# An antibody Fv against a Paraburkholderia DUF1488 family protein

Target sequence: MEAIIEETISEEAPRVLPDKSGVAFCITSGKTSADCVVSIRALEDWFWLPRGADTARVLTTFSDGYGRIRAVAERRVRASSGQHVYLKTDDFRSRG

Starting Fv, numbered sequentially along each chain: VH: EVQLQQSGPELVKPGASVKISCKASGYLSSFIQMNWMKQSPEKSLEWIGEINTKTGETTDNQKFKAKATLTVDKSSSTAYMQLKSLTSEDSAVYYCARVLLEYWGQGTSVTVSS VL: DIVLTQSPASLAVSLGQRATISCRASESVDSDGVSELQWYQQKPGQPPKVLIYAADDLQSGVPARFSGSGSGTDFSLNIHPVEEDDIAMYFCQQSKKKPLTFGGGTKLEIK

This is the structural model for those sequences.
């Protein structure tokens, strides 16, 4: 039983980084896959995350905002040739 | 503990090949991309390429295309880099890195000596 | 390839003073208004450690005396006040375009 778990843990679940700098997640846009991080500061500034929130609150906030976070991440993937996307506060600012 | 564990140092002769491993543990094993870097003794870091550890697809720096081959064993969450036709110019420390290059392996020293 | 040119190659600064390290890119590293430029610290025998993402976003756990600024092609890393623990090599790195590239490094020493 234990040996099989490692082979099945390739899930793309979002995770709070150990240093609590952000939430790591993965997206697939067309045939391109990208590893992404959204900064805690962006979640505080745009998604109402309380300062000093614990991991559970951070993940709930991320889940509630996922649609917008994913859309911004996909825009960044299309705008660059990289498959590594770091989203900070400025990425969520409206244009115009 | 969350780590990228690389294989140990290699002392090899010119013309030989070496295969370096990098095993992700903990939640690092759930990410898609693994990156490889070369750092020669004169210091500058060079990106060798990256591998999608779910599909095995690679994006290689053209400079290293003939030198390095990136592979992955999905069942063990271990990425590999094979360096072939080694010369003294290949003597360097090689790193794997993941999560927007935040998490780095400890490095693998390759020394090519005649 | 995007070439990153760091200056100076070596810098000696008194304790408590300001150190400024420059990184110039051969073309813009901006994507959709965000600069794809990181700063790393590396001490002998260790892998690089990221200090700053996206030009000015300080990584968690990195002291506030480190800061980054710039956009487009011109970037700076500032350390103020400089402490003994800051003796290291510093690299900029861009992720706008593949191949990912690094600056040549700047050695910081205490005089």
């Amino acid at each position: 039983m234990e040996a099989i778990i490692e082979e099945t843990i390739s899930e793309e679940a979002p995770r709070v980084l150990p240093d609590k700098s952000g939430v790591a997640f993965c997206i697939t846009s067309g045939k391109t896959s990208a590893d992404c991080v959204v900064s805690i500061r962006a979640l505080e500034d745009w998604f109402w995350l309380p300062r000093g929130a614990d991991t559970a609150r951070v993940l709930t906030t991320f889940s509630d905002g996922y649609g917008r976070i994913r859309a911004v991440a996909e825009r960044r993937v299309r705008a660059s040739s990289g498959q590594h996307v770091y989203l900070k506060t400025d990425d969520f600012r409206s244009r115009g | 503990e969350v780590q990228l564990q690389q294989s140990g140092p290699e002392l090899v002769k010119p013309g030989a090949s070496v295969k370096i491993s990098c095993k992700a543990s903990g939640y690092l094993s759930s990410f898609i991309q693994m990156n490889w870097m070369k750092q020669s003794p004169e210091k500058s870091l060079e990106w060798i390429g990256e591998i999608n550890t779910k599909t095995g697809e690679t994006t290689d720096n053209q400079k290293f295309k003939a030198k390095a081959t990136l592979t992955v064993d999905k069942s063990s969450s271990t990425a590999y880099m094979q360096l072939k036709s080694l010369t003294s110019e290949d003597s360097a420390v090689y790193y794997c890195a993941r999560v927007l290059l935040e998490y780095w392996g400890q490095g693998t020293s390759v020394t090519v000596s005649s | 390839d995007i070439v990153l040119t760091q200056s100076p190659a070596s810098l000696a600064v008194s304790l408590g003073q300001r150190a400024t390290i420059s990184c110039r890119a051969s073309e813009s590293v901006d994507s959709d208004g965000v600069s794809e430029l990181q700063w790393y610290q590396q001490k002998p025998g260790q892998p690089p450690k990221v200090l700053i993402y996206a030009a000015d976003d300080l990584q968690s756990g990195v002291p506030a005396r480190f800061s980054g600024s710039g956009s487009g092609t011109d970037f700076s890393l500032n350390i103020h006040p400089v402490e003994e623990d800051d003796i290291a090599m510093y690299f900029c790195q861009q992720s706008k375009k593949k191949p990912l590239t690094f600056g040549g490094g700047t050695k910081l020493e205490i005089k």

All structures and binding changes described here are computational predictions, not laboratory measurements.

## CDR-H3 and the light-chain loops

Round 1 combines heavy-chain L100N and E102P with light-chain V34T, and predicted affinity decreases. In the parent sequence, L100 rests against target V37, H84, V85 and Y86, E102 sits near the like-charged target D19, and V34 meets target R76. The mutant cannot be placed reliably. A polar asparagine may suit that largely hydrophobic patch poorly, and proline may distort the loop.

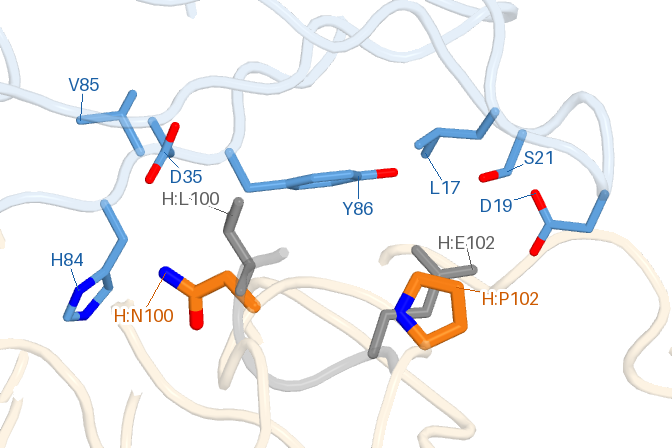
Heavy-chain L100N and E102P near target D19, H84 and Y86, with old side chains gray, new ones orange and target residues blue. These views use one predicted model apiece and draw its polar contacts as dashes; the text counts only contacts that most of the models share.

Round 2 makes heavy-chain V99L and light-chain E36D, S95G and K98N, and computed binding goes up. The Fv shifts, and the longer L99 reaches target Q83 and H84, while the backbone of G95 hydrogen-bonds to target S81. These contacts may outweigh what is given up: the E36 salt bridge to target R76 and the K98 hydrogen bond to target S81. All four mutations enter the parent sequence.

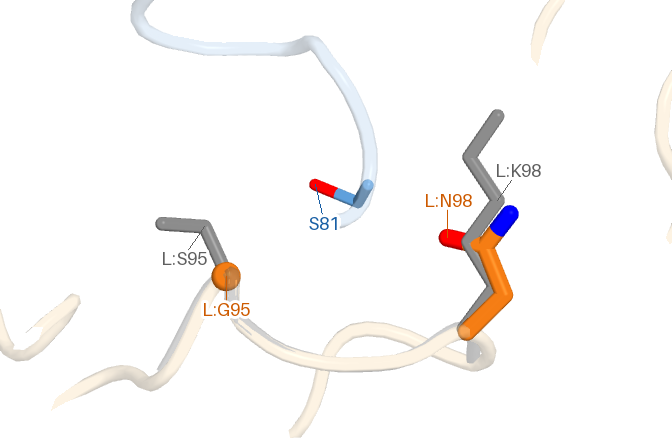
Light-chain K98N and S95G beside target S81, with the old binder laid onto the new pose.

## CDR-H1 and the target strand around D35

Round 3, with heavy-chain Q33N, N35S and K54N plus light-chain Y53S, is expected to give a weaker binder. N33 still hydrogen-bonds to target D35, but the other shortened side chains lose their partners. N35 had bonded to target Q83, K54 had paired with target E12, and Y53 had leaned on target H84. Lost reach and charge plausibly add up.

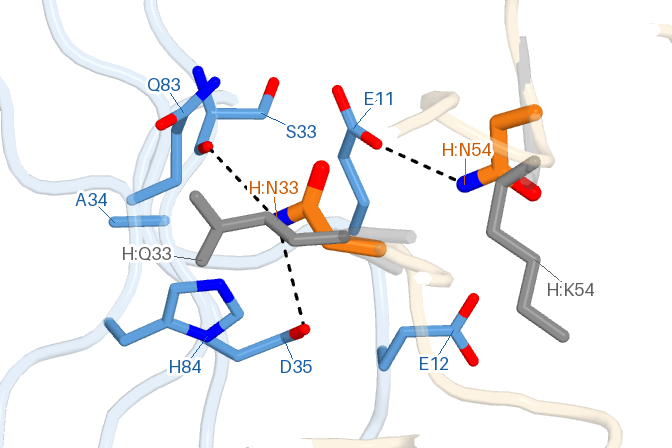
Heavy-chain Q33N and K54N with target E12, S33 and D35.

Heavy-chain F31Y and L101M, in round 4, bring a predicted loss. Y31 keeps the phenylalanine's contacts with target A24 and D35 but drops target R15. M101 meets target L17, V37 and Y86 just as leucine does. The added hydroxyl or the more flexible methionine may fit less snugly.

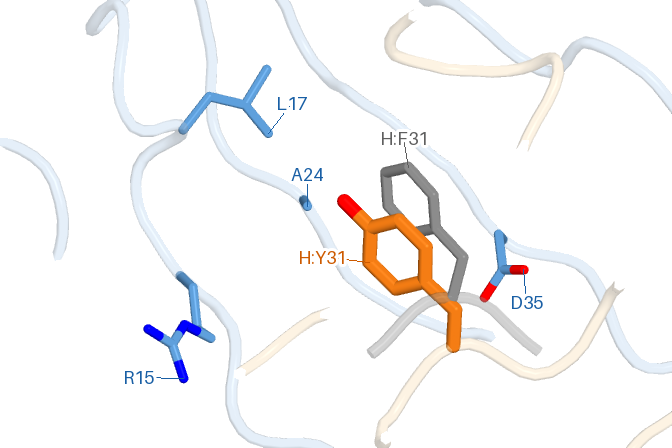
Heavy-chain F31Y among target R15, A24 and D35.

In round 5, heavy-chain S30T and F31V with light-chain Y53T are computed to be strongly unfavorable. No dependable pose emerges. S30 had hydrogen-bonded to target R15, and the F31 and Y53 rings had covered target A24 and H84, respectively. Small branched side chains probably cannot fill the space those rings leave.

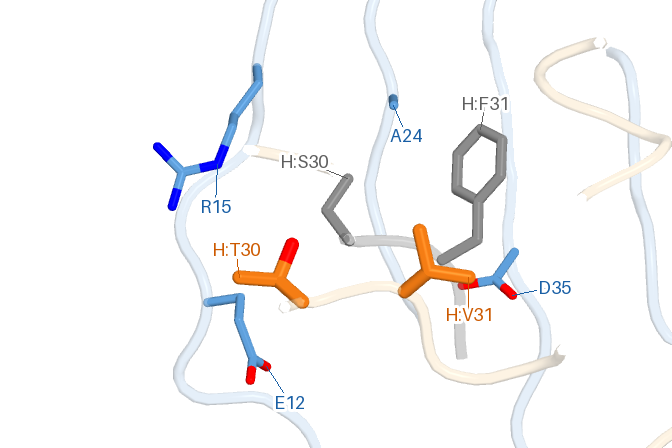
Heavy-chain F31V and S30T near target R15, A24 and D35.

Round 6 tries heavy-chain S30T, F31M and I32F with light-chain D32L, and predicted affinity decreases sharply. In a shifted pose, T30 only grazes target R15, M31 retains just target D35, and F32 loses target A34. Light-chain L32 lies against target R75 but cannot replace the aspartate's salt bridge. Both chains seem to lose complementarity.

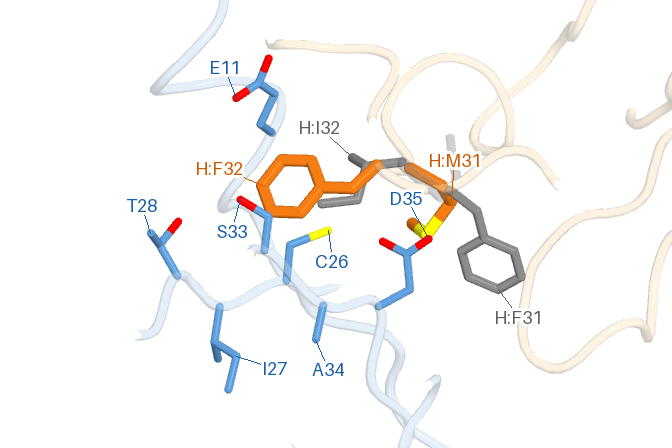
Heavy-chain I32F and F31M by target C26, S33, A34 and D35.

Round 7 introduces heavy-chain S30E and light-chain D57E and G95Y, for a large predicted loss. The charges look well matched, since E30 pairs with target R15 and E57 keeps the salt bridge to target K88. However, Y95 lacks the glycine's backbone bonds to target S81, and the Fv moves. A bulky ring may prevent that close approach, a cost that salt bridges need not repay.

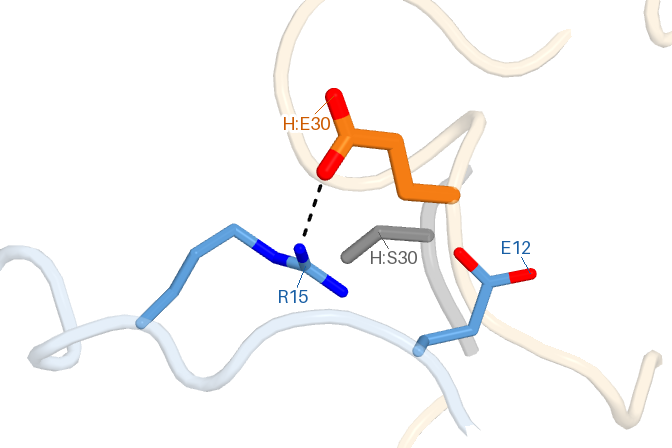
Heavy-chain S30E beside target E12 and R15.

With heavy-chain I32P and L100I and light-chain G95S in round 8, computed binding goes down steeply. The pose becomes uncertain. I32 had made a backbone hydrogen bond to target D35, and proline has no amide hydrogen to donate. Isoleucine's earlier branch may also fit poorly between target V37 and Y86, while serine may hinder the G95 backbone's approach to target S81.

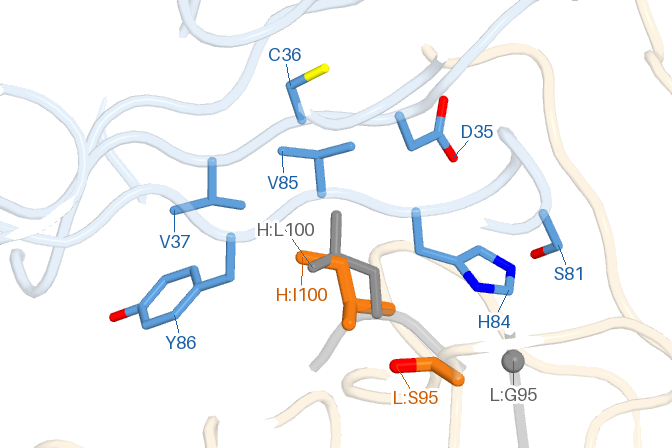
Heavy-chain L100I and light-chain G95S with target V37, S81, H84 and Y86.

Round 9 joins heavy-chain F31M, I32F and Q33N to light-chain D32G, and the result is expected to be a weaker binder. M31 and F32 again make reduced contact, and glycine forfeits the salt bridge to target R75. As the pose shifts, N33 bonds to target S33 and D35, and heavy-chain N35 and E50 switch from target Q83 to H84. The new bonds apparently compensate only in part.

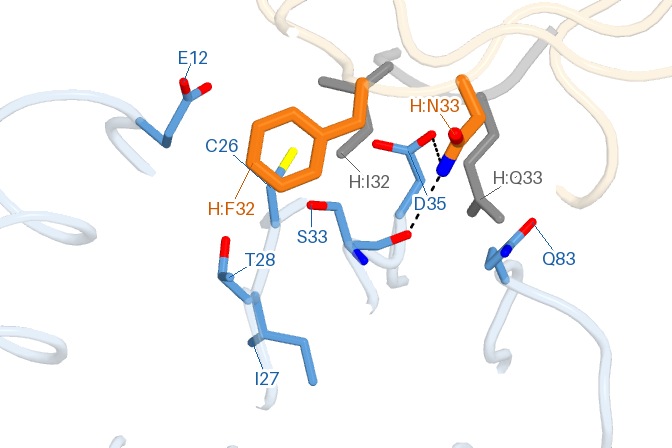
Heavy-chain I32F and Q33N near target C26, S33 and D35.

## The CDR-H3 patch and its polar rim

Round 10 makes heavy-chain N35D, E57D and L100F with light-chain D57G, and is computed to be very unfavorable. The complex has no trustworthy arrangement. L100 had nestled against target residues 35 to 37, H84 and Y86, where a rigid ring may be too large. The mutations also add charge at N35, a partner of target Q83, and remove the light-chain D57 salt bridge to target K88.

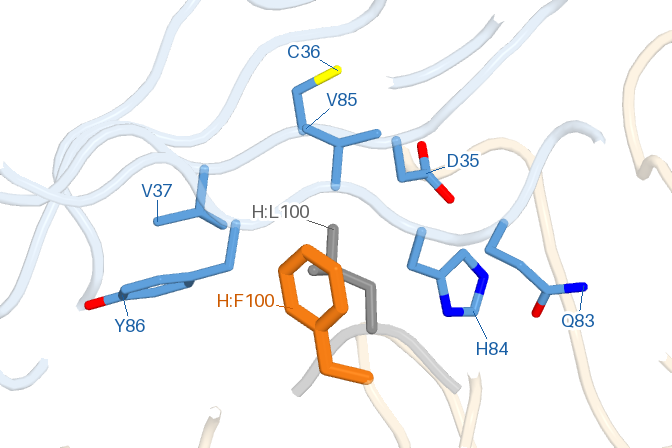
Heavy-chain L100F among target C36, V37, H84 and Y86.

A large predicted loss follows heavy-chain S30N and I32V with light-chain S31R and D36L in round 11. Without a reliable pose, only the old contacts offer clues. Valine offers less surface than I32 to target C26 and A34, and asparagine may miss the S30 bond to target R15. Light-chain S31 had bonded to the backbone of target A79, on an arginine-rich helix that might repel R31.

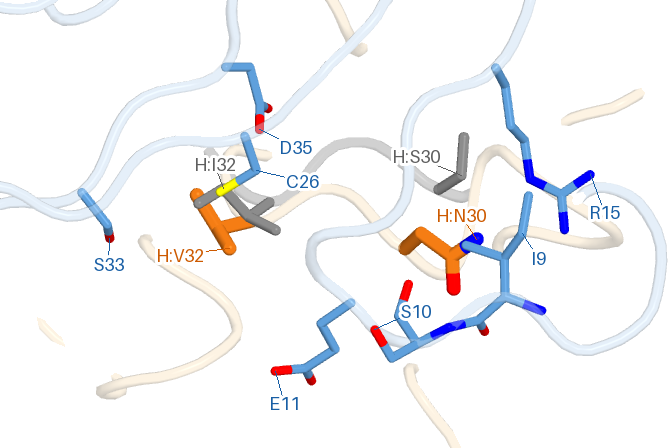
Heavy-chain I32V and S30N near target R15, C26 and D35.

Round 12 pairs heavy-chain E57W with light-chain D32R, and predicted affinity decreases greatly. The Fv finds no well-defined position. E57 had only brushed target K31, whereas D32 had formed a salt bridge with target R75. Reversing that charge would turn attraction into repulsion, although the bulky tryptophan could also contribute.

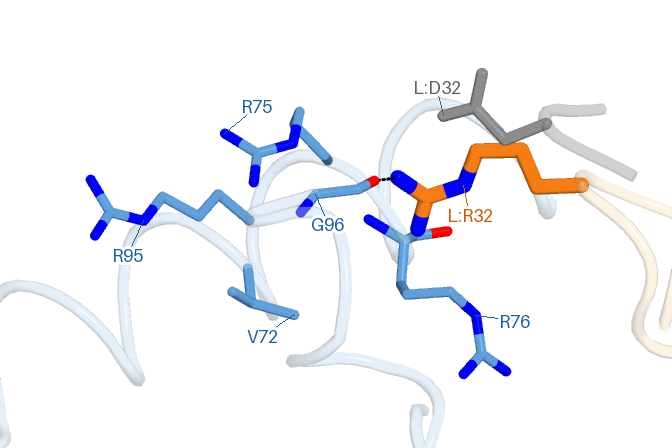
Light-chain D32R facing target R75, R76 and R95.

Round 13 restores two starting residues through heavy-chain L99V and light-chain N98K, and is expected to give a much weaker binder. Its placement is unresolved. Valine may fall short of target Q83 and H84, which L99 reaches, while N98 had made only a faint contact with target S81. At least one of these residues appears important in this background.

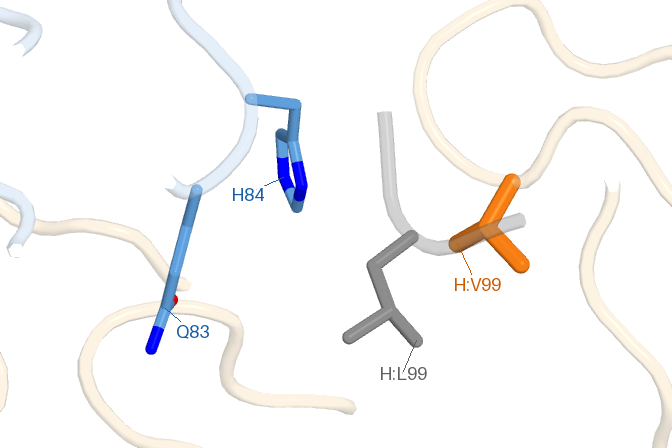
Heavy-chain L99V beside target Q83 and H84.

Heavy-chain F31Y and light-chain D32R come together in round 14, and computed binding goes down sharply. No convincing pose remains, so the F31 contacts with target R15, A24 and D35 cannot be compared. F31Y accompanies a smaller predicted loss in round 4, while both D32R designs fare very poorly. That pattern suggests repulsion from target R75, without isolating it.

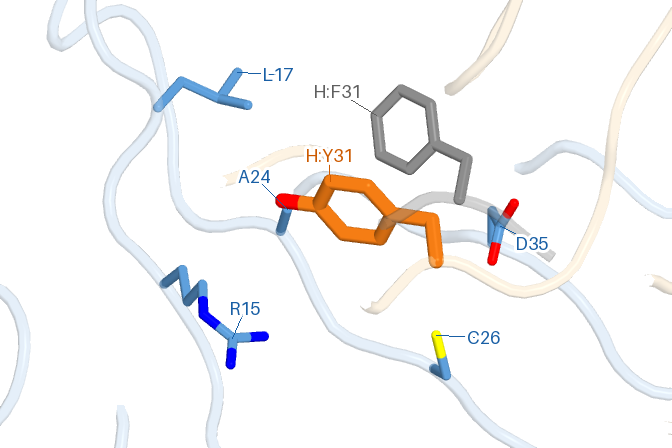
Heavy-chain F31Y with target R15, L17, A24 and D35.

Round 15, with heavy-chain Y27T, Q33H and L100Y plus light-chain D57K, is a large predicted loss. The binding geometry is again unclear. The mutations remove the Y27 ring from target P18, alter the Q33 side chain that bonds to the target backbone, and put a larger, more polar group in the L100 patch. K57 would also face the like-charged target K88.

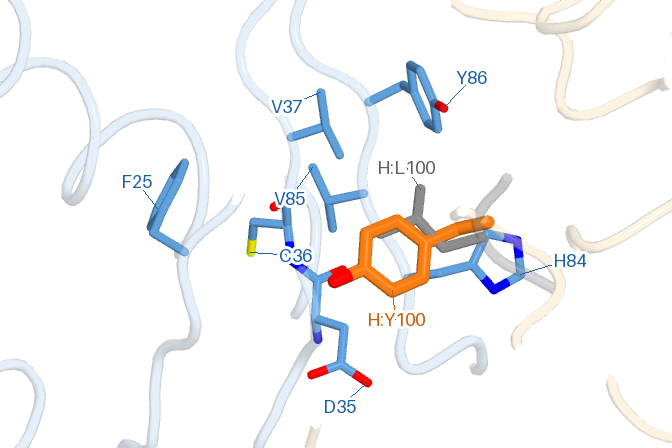
Heavy-chain L100Y among target V37, H84, V85 and Y86.

## The edges near target L17, R76 and K88

In round 16, heavy-chain E57K and E102L with light-chain V34T are computed to be strongly favorable. The pose shifts, and two positions that had lacked steady contacts engage: L102 meets target L17, and T34 meets target R76. K57 remains marginal to target K31. Leucine plausibly suits its hydrophobic partner better than glutamate, especially with the acidic target D19 nearby. V34T also appears in round 1, so it does not guarantee a predicted gain. All three mutations join the parent sequence.

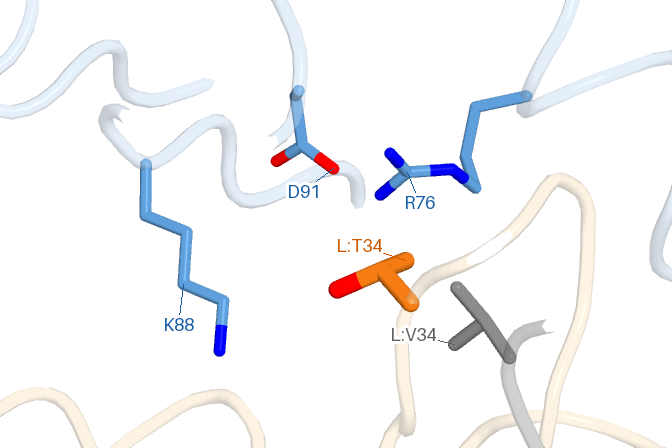
Light-chain V34T near target R76, K88 and D91.

Round 17 makes heavy-chain T53P and light-chain D36E, and predicted affinity increases. D36 had only skimmed target H84, but the longer glutamate recovers the starting salt bridge to target R76. Position 53 has no steady contact before or after, so any effect of proline is probably through loop shape. Elsewhere, heavy-chain T59 bonds to target Q83, and heavy-chain F31 loses target A24 and D35. Both mutations are carried forward.

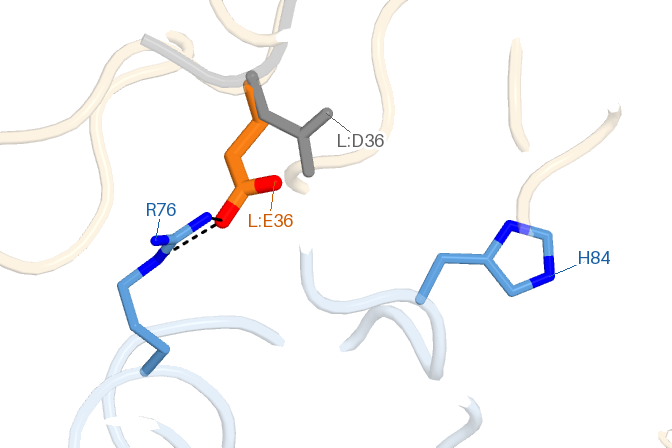
Light-chain D36E with target R76 and H84.

Round 18 tests heavy-chain Y27D and light-chain A54Y, and computed binding goes down a long way. The mutant cannot be positioned with confidence. Y27 had lain against target R15, and aspartate offers a complementary charge but no ring. A54 had been close enough for a backbone hydrogen bond to target K88, so tyrosine may crowd that spot.

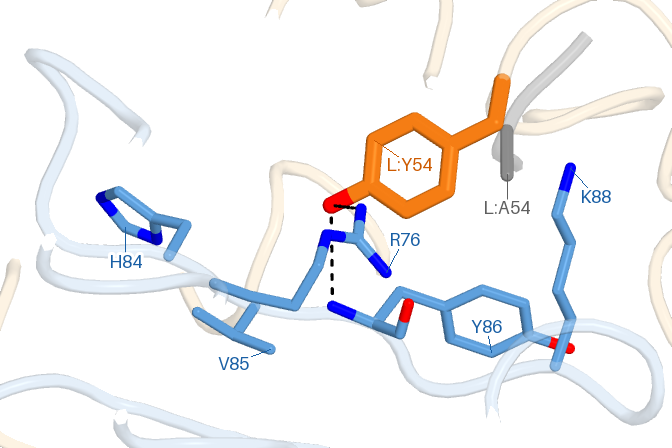
Light-chain A54Y beside target Y86 and K88.

## The whole interface

The best design comes from round 17. It has a confidently modelled interface and is expected to be a much stronger binder than the starting Fv. It carries heavy-chain T53P, E57K, V99L and E102L and light-chain V34T, S95G and K98N, with light-chain E36 restored.

Final sequence: VH: EVQLQQSGPELVKPGASVKISCKASGYLSSFIQMNWMKQSPEKSLEWIGEINPKTGKTTDNQKFKAKATLTVDKSSSTAYMQLKSLTSEDSAVYYCARLLLLYWGQGTSVTVSS VL: DIVLTQSPASLAVSLGQRATISCRASESVDSDGTSELQWYQQKPGQPPKVLIYAADDLQSGVPARFSGSGSGTDFSLNIHPVEEDDIAMYFCQQGKKNPLTFGGGTKLEIK

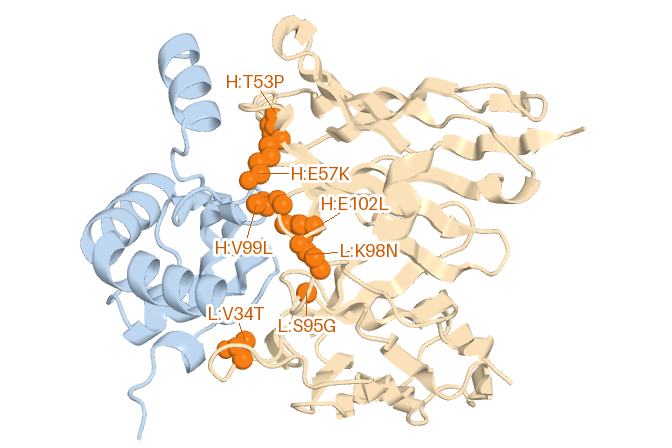
The final complex, with the target pale blue, the binder pale orange and side chains that differ from the start as orange spheres.

The predictions favor a leucine-rich CDR-H3, with heavy-chain L99, L100 and L101 covering target A24, V37 and H84 to Y86, and leucine over glutamate at heavy-chain 102. They also favor an acidic light-chain rim: D32 for target R75, E36 for target R76, and D56 and D57 beside target K88. Heavy-chain K54 supplies the positive partner for target E12.

Polar contacts complete the modelled fit, from the heavy-chain Q33 backbone to target D35, heavy-chain T59 to target Q83, light-chain T34 to target D91, and light-chain K96 and N98 to target S81. The favored designs keep rings at heavy-chain 27 and 31 and light-chain 53, and small residues at light-chain 54 and 95.

Because mutations always come in groups, these preferences are inferences. On that basis, the predictions favor avoiding positive charge at light-chain 32 and 57, bulk where the backbone approaches the target, and replacement of heavy-chain I32 or L100.